# Fitting an antibody to a MoaD/ThiS family protein

How do you grip a surface where greasy side chains sit right beside charged ones? That is the problem posed by this MoaD/ThiS family protein from a Bacillota bacterium. Covering its leucines and aromatics releases water, but crowding its arginines and glutamates can strip charges of theirs.

Target sequence: MARIVLHLTLRKHAEEKEIELSLQEPMPLLGFLASRQIPADQVGLVVRNGRWEDKNTCLIHNDDRIELFPFLQGG

Starting antibody Fv: VH: QVQLQQSGAELVKPGASVKLSCKASGYNIMYGFMQWVKQRPGQGLEWIGEILAIPDRVNYNQKFKGKATLTVDTSSSTAYMQLSSLTSEDSAVYYCANQIEKSYYWGQGTTLTVSS VL: DVVMTQTPLSLPVSLGDQASISCRSSQSLVESNGNNRLHWYLQKPGQSPKLLIYKASNRASGVPDRFSGSGSGTDFTLKISRVEAEDLGVYFCSQDLTLPITFGGGTKLEIK

In silico complex, binder last:
């Protein structure tokens, strides 16, 4: 099972702390966001399996843990 | 562009503590893990740990737990590493480094000398 | 901890020679997406390390094409096709698949 964790203000897009996906094939993160009606421009940081990942090229594999953080504009 | 500016050299006595700083410019310090790395003269590199400012996640190399404490002040865009109970084994150059997107940036290093 | 073993420890060369540096990890560095999380850095005298190669074979921005990385799993190689004076220094491999992040012991490339 892939696990998607929404942090901070992104939690408004799901009632559960973690969203679980059973994936037969890798899924683009952007495709997941669209399917959940989560605006991609609200996602600022993607952490895949504890490491930084490019939001636009990230593929979700089964058994991945993906953490999504909101876009935080400094200054 | 992206720059990591570290604090200046420190000369301290055994048993003291020191707080080293790493100021980020050209990007928002909240985006990415700030890494800390130790290098003793003529030695290899040792990873001390990393910090992600939001949600304030810190991962330590077990070897440095209790020795190093990592923090970030997002308002000043500055990462800190406090080293406690200093001994001569702590004399080294310390680097901060950060992966920003597909690039990896290193500070210039801070030399710490622990001498009685 | 993943142990990174570099060979040789010292590599004396003449300018224009080909150089080859080996890095071996105690565990596979292949992540779920097929990438190898193995990176190469060059630290020139008096400088901080700089990234040369990321994910085993990708040159970082501004790195000349005489540098190439290869390998997969546990065995990796950095090659310099024609050594220039600016290439001298200490080369480190590193893995960031598993914490703690670990580094090889370094290979000093020097003029003989």
């Amino acid at each position: 099972m892939a696990r998607i964790v929404l942090h901070l203000t992104l939690r408004k897009h799901a009632e559960e702390k973690e969203i679980e996906l059973s994936l037969q094939e890798p899924m683009p993160l952007l495709g997941f966001l669209a399917s959940r009606q989560i605006p991609a421009d609200q996602v600022g940081l993607v952490v895949r399996n504890g490491r930084w990942e490019d939001k636009n090229t990230c593929l979700i594999h089964n058994d991945d843990r993906i953490e999504l953080f909101p876009f935080l504009q400094g200054g | 562009q992206v720059q990591l500016q570290q604090s200046g050299a420190e000369l301290v006595k055994p048993g003291a503590s020191v707080k080293l700083s790493c100021k980020a410019s050209g990007y928002n310090i909240m985006y990415g893990f700030m890494q800390w790395v130790k290098q003793r003269p003529g030695q290899g590199l040792e990873w001390i740990g990393e910090i992600l400012a939001i949600p304030d996640r810190v991962n330590y190399n077990q070897k440095f737990k209790g020795k190093a404490t990592l923090t970030v002040d997002t308002s000043s865009s500055t990462a800190y590493m406090q080293l406690s109970s200093l001994t001569s084994e702590d004399s080294a150059v310390y680097y901060c480094a950060n992966q920003i997107e597909k690039s990896y940036y290193w500070g210039q290093g801070t030399t710490l000398t622990v001498s009685s | 901890d993943v142990v990174m073993t570099q060979t040789p420890l010292s590599l004396p060369v003449s300018l224009g020679d080909q150089a080859s540096i080996s890095c071996r990890s105690s565990q596979s560095l292949v992540e779920s997406n097929g990438n190898n999380r193995l990176h190469w850095y060059l630290q020139k005298p008096g400088q901080s390390p700089k990234l040369l190669i990321y994910k085993a074979s990708n040159r970082a921005s501004g790195v000349p094409d005489r540098f190439s990385g290869s390998g997969s799993g546990t065995d990796f190689t950095l090659k310099i096709s024609r050594v220039e004076a600016e290439d001298l220094g200490v080369y480190f491999c590193s893995q960031d698949l598993t914490l703690p992040i670990t580094f090889g012991g370094g290979t000093k490339l020097e003029i003989k």

Binder residues are marked HC (heavy chain) or LC (light chain) and numbered sequentially along each chain; unmarked residues are the target's. Each candidate is built on, and compared with, the best design so far, called the reference. All structures and binding effects are computed estimates awaiting experimental confirmation.

## The strand face and its charged rim

Is binding diminished by HC R57→N + LC I101→D? Prediction: yes, and the starting design remains the reference. HC R57 forms a salt bridge with E67, which a short, neutral asparagine cannot reproduce, while LC I101 grazes R51. The candidate has no reliable pose, so either swap could be responsible.

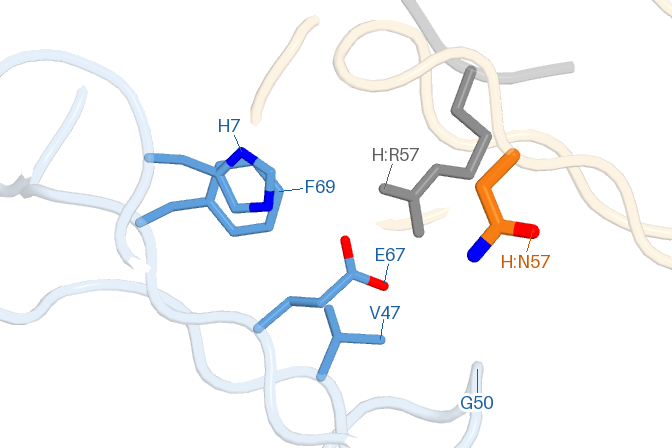
HC R57→N near E67 and F69, with the old side chain gray, the new one orange and target residues blue. In every panel, a dashed line is a polar contact in that particular model; only those that persist from model to model count as bonds in the text.

Is there any binding benefit from HC E101→W + LC S32→T? Prediction: no benefit, no harm, so neither is kept. HC 101 goes from brushing W52 to resting against F71, and threonine's hydroxyl preserves the LC 32 hydrogen bond to R48. LC R37 also gains a salt bridge with E53, to no net effect.

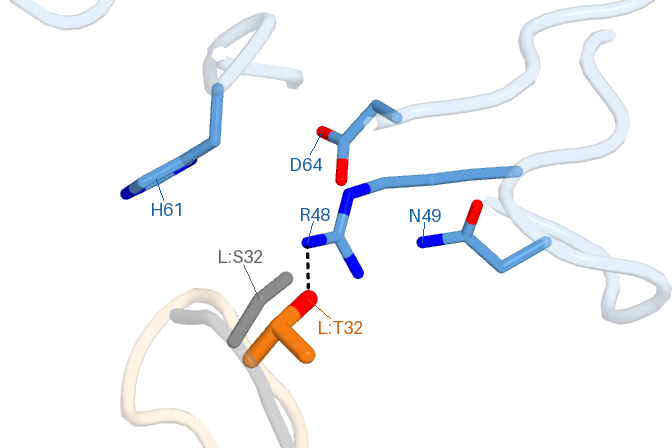
LC S32→T beside R48, H61 and D64.

Does HC L52→F + LC I101→E leave binding intact? Prediction: yes, and it improves it, giving a new reference. LC E101 forms a salt bridge with R51. HC F52 lightly touches V47 and F69, where leucine grazed L45 and F69. The pose shifts too, bringing HC F33 onto L45, so credit is hard to assign.

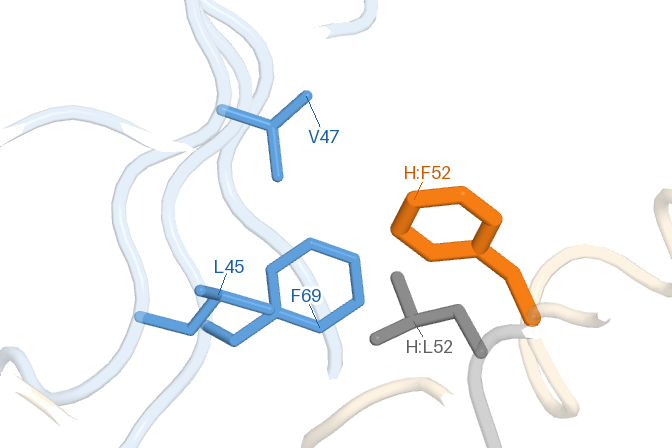
HC L52→F among L45, V47 and F69.

## CDR-H1 and the target's tail

Would you expect HC Y31→E + LC R37→S to destabilise the complex? Prediction: yes, severely, and both are dropped. HC Y31 lies against L8, P70 and L72, a nonpolar patch ill suited to a carboxylate. LC R37 bonds to E53 and the W52 backbone, probably beyond serine's reach. No dependable pose emerges.

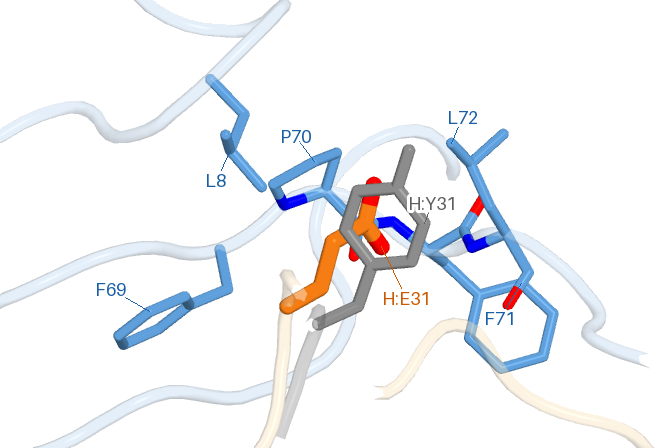
HC Y31→E near L8, P70 and L72, with the candidate laid onto the earlier pose.

Does HC Y27→F + HC N28→Q weaken binding? Prediction: no, it is about the same, and the reference stands. HC 27 only skims the tail around L72, with or without its hydroxyl. HC N28 brushes L72, whereas the longer glutamine meets F71 in a shifted pose, without evident reward.

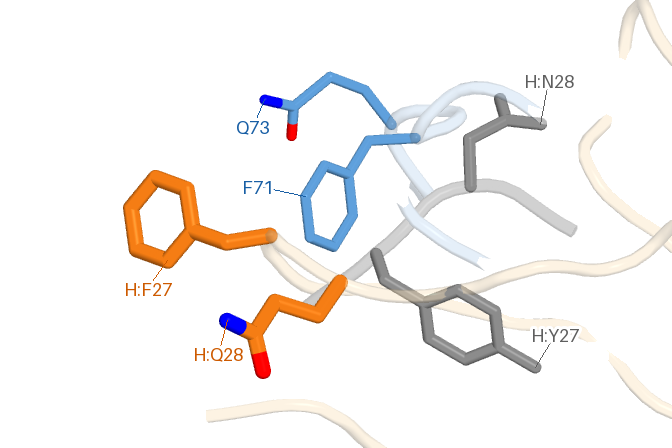
HC N28→Q + HC Y27→F near F71 and Q73, with the old binder laid onto the new pose.

## CDR-H2 and its neighbours

Does binding gain from HC P55→I + HC E101→K + HC S103→D? Prediction: yes, and all three are carried forward. Proline at HC 55 hardly reaches H7 and E67, but isoleucine packs against F69. HC 101 trades a glancing touch on F71 for contact with W52, whose ring suits lysine's long hydrocarbon stem. HC 103 makes no lasting contact either way. As the pose shifts, HC F52 meets L45 and HC F33 moves to V47. Better nonpolar packing plausibly explains the gain.

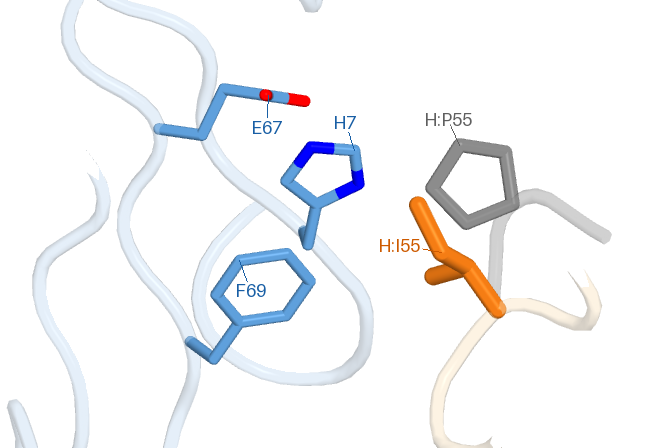
HC P55→I beside H7, E67 and F69.

Does binding survive HC E50→W + HC K101→Y + LC L99→Y unharmed? Prediction: no, it is impaired, and none is kept. Tryptophan gives up the HC E50 salt bridge to R51 and only grazes it. HC Y101 still contacts W52, and LC 99 goes from brushing R51 to packing and hydrogen bonding with it. That neutral partner may not make up for the lost charge.

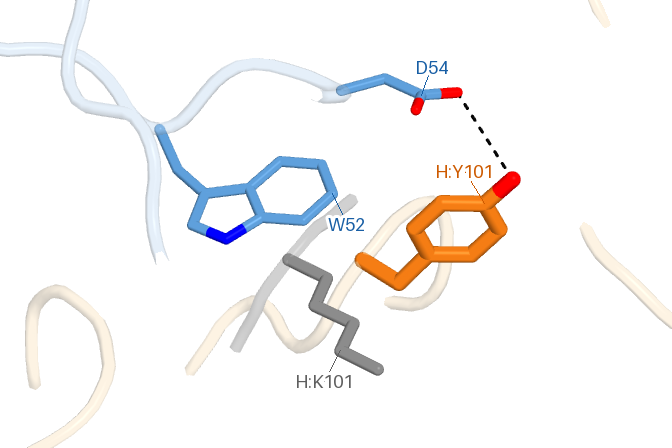
HC K101→Y beside W52 and D54.

Should HC F52→M + LC S32→F destabilise the complex? Prediction: yes, greatly, so the reference holds. HC F52 now covers L45, V47 and F69, which flexible methionine may do less well. LC S32 hydrogen bonds to R48 and D64, which a phenyl ring cannot. Without a trustworthy pose, both remain suspects.

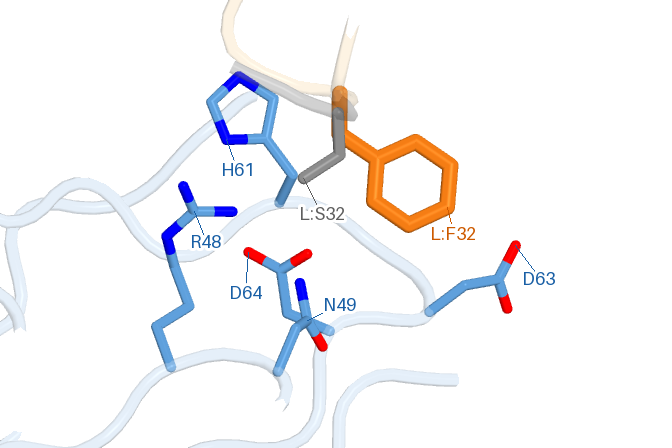
LC S32→F near R48, H61 and D64, with the candidate laid onto the earlier pose.

Is binding reduced with HC F52→W + LC E31→T? Prediction: yes, sharply, and the pair is discarded. Tryptophan may be too large for the place HC F52 fills, and threonine removes the charge that pairs LC E31 with R48. Again, the model finds no convincing pose.

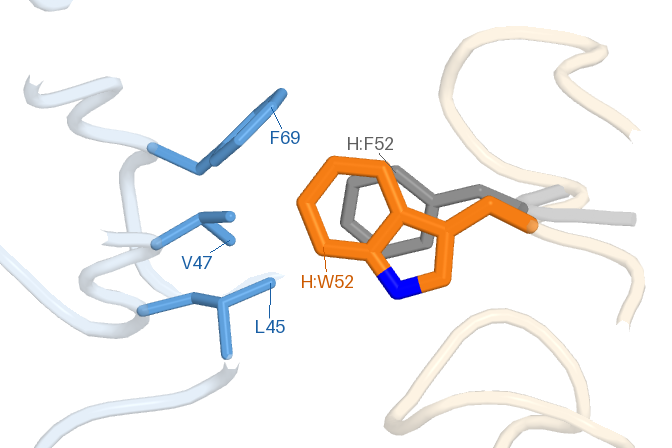
HC F52→W against L45, V47 and F69.

Any binding benefit from HC F33→Y + HC I55→L? Prediction: none; the pair is a liability and is set aside. With an added hydroxyl, HC 33 packs against G50 instead of V47. HC L55 retains F69 and adds H7. Losing the nonpolar match with V47 may be the cost.

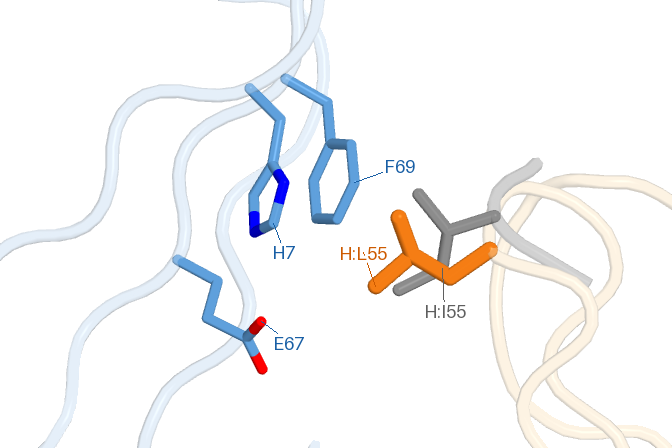
HC I55→L beside H7, E67 and F69.

## The LC and the target's arginines

Is binding preserved with HC Y27→M + LC E101→I? Prediction: yes, and improved, so this becomes the reference. Neither HC 27 side chain holds on to the target. Restoring isoleucine at LC 101 reduces a salt bridge with R51 to a light touch, and LC D96 loses its bridge to R51 too. The contacts do not explain the gain, but these bridges look dispensable.

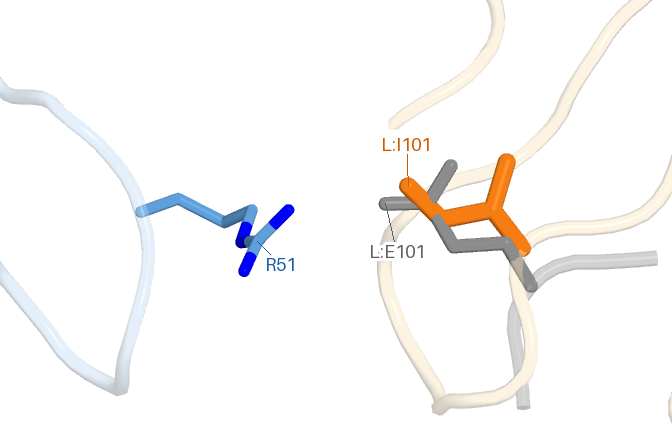
LC E101→I beside R51.

Would you expect HC V58→L + LC E31→D to unsettle the complex? Prediction: no, it is likely stabilised, and both swaps stay. HC 58 has no steady contact before or after. The shorter LC D31 loses the R48 salt bridge and sits near like-charged E53, which looks unfavourable. However, HC Y31 and HC K101 now pack against L45, and the lysine hydrogen bonds to the G44 backbone, perhaps outweighing that cost.

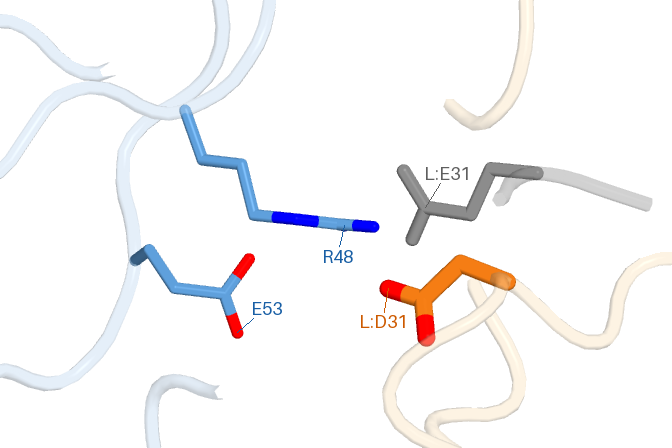
LC E31→D near R48 and E53.

## From W52 across to the tail

Is binding diminished in the HC Q99→Y + LC K55→V candidate? Prediction: yes, drastically, and the reference is unchanged. Both original residues just brush W52. Tyrosine packs against L45 and W52, while valine loses touch. HC K101 loses G44 and L45, and HC Y31 its hydrogen bond to the L72 backbone, so the new ring may displace better contacts.

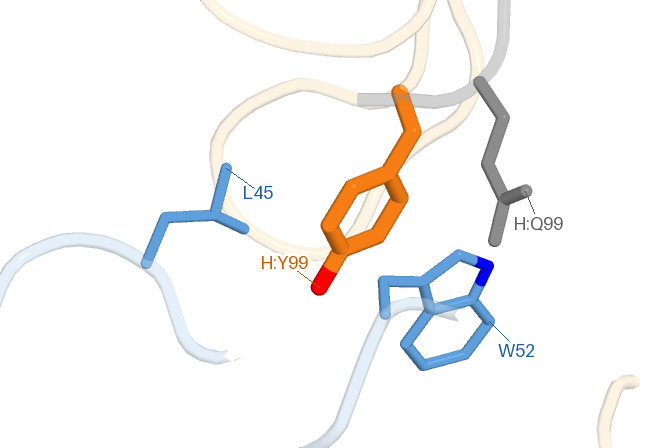
HC Q99→Y against L45 and W52.

Does HC N28→Y + HC R57→N help binding? Prediction: no, it is a major liability, and neither is adopted. HC 28 extends its contact from G74 to L72 and Q73, but HC N57 lets go of E67. The HC Y31 bond to L72 and HC I54 packing on L8 also vanish. Both candidates with HC N57 fare worse, suggesting that the salt bridge matters, though neither isolates it.

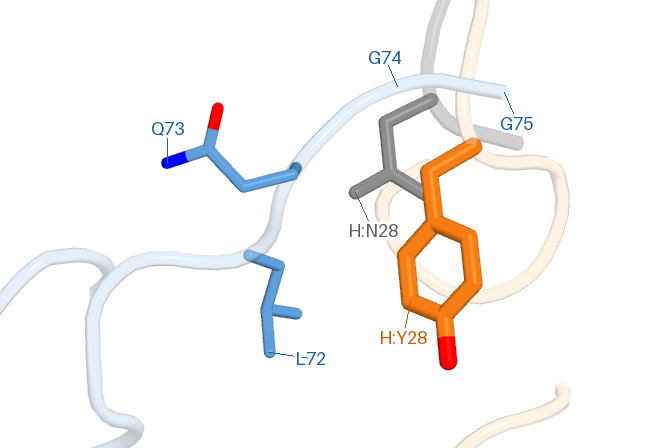
HC N28→Y along L72, Q73, G74 and G75.

Does HC M30→L + HC F33→E leave binding intact? Prediction: no, it is badly impaired, so both are rejected. HC 30 grazes L72 either way. HC F33 covers V47, G50 and R51; glutamate instead bonds to R51 and the W52 backbone, while HC F52 loses L45 and F69. The new polar contacts seem a poor trade for that packing.

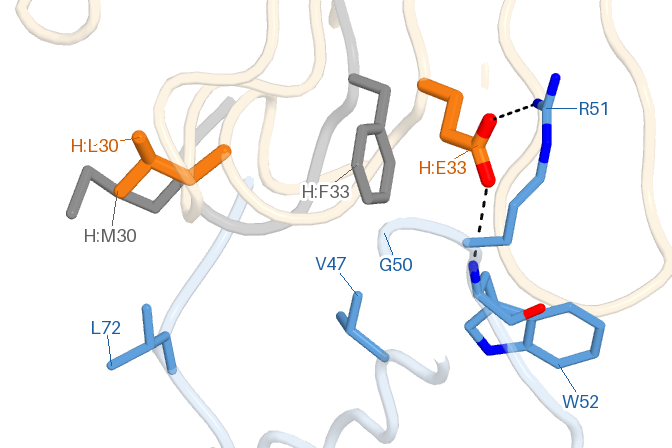
HC F33→E + HC M30→L with V47, R51, W52 and L72.

Should we expect HC F33→I + LC D31→T to destabilise the complex? Prediction: yes, severely, and the reference stays. Isoleucine is nonpolar but lacks the flat ring that spans V47, G50 and R51. Threonine removes the LC 31 charge near E53, yet no credible pose results, leaving the cause unresolved.

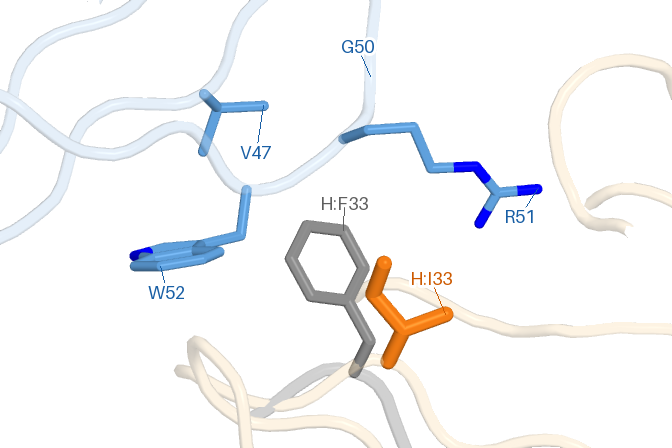
HC F33→I near V47, G50, R51 and W52.

## What this surface wants

The best design is predicted to bind far better than the start, with a confidently modelled interface. It carries HC Y27→M + HC L52→F + HC P55→I + HC V58→L + HC E101→K + HC S103→D + LC E31→D.

Final Fv: VH: QVQLQQSGAELVKPGASVKLSCKASGMNIMYGFMQWVKQRPGQGLEWIGEIFAIIDRLNYNQKFKGKATLTVDTSSSTAYMQLSSLTSEDSAVYYCANQIKKDYYWGQGTTLTVSS VL: DVVMTQTPLSLPVSLGDQASISCRSSQSLVDSNGNNRLHWYLQKPGQSPKLLIYKASNRASGVPDRFSGSGSGTDFTLKISRVEAEDLGVYFCSQDLTLPITFGGGTKLEIK

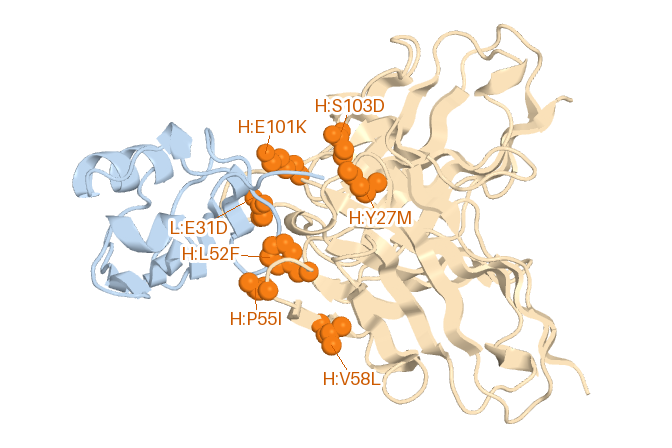
The final complex, with the target pale blue, the binder pale orange and side chains changed from the start as orange spheres.

The predictions favour a nonpolar centre: phenylalanines at HC 33 and HC 52 over L45, V47 and F69, with isoleucines at HC 54 and HC 55 sharing F69. Tyrosine at HC 31 supplies both packing and hydrogen bonds to the backbone of P70 and L72, while lysine at HC 101 links G44, L45 and W52.

At the rim, they favour HC E50 opposite R51, HC R57 opposite E67, and a small hydroxyl side chain at LC 32 for R48. Threonine at LC 31 appears only in much poorer candidates.

Since swaps always come in combination, these preferences are inferences. They argue against putting acids at HC 31 or HC 33, replacing either central phenylalanine, adding bulk at HC 99, or pursuing extra salt bridges at the expense of packing.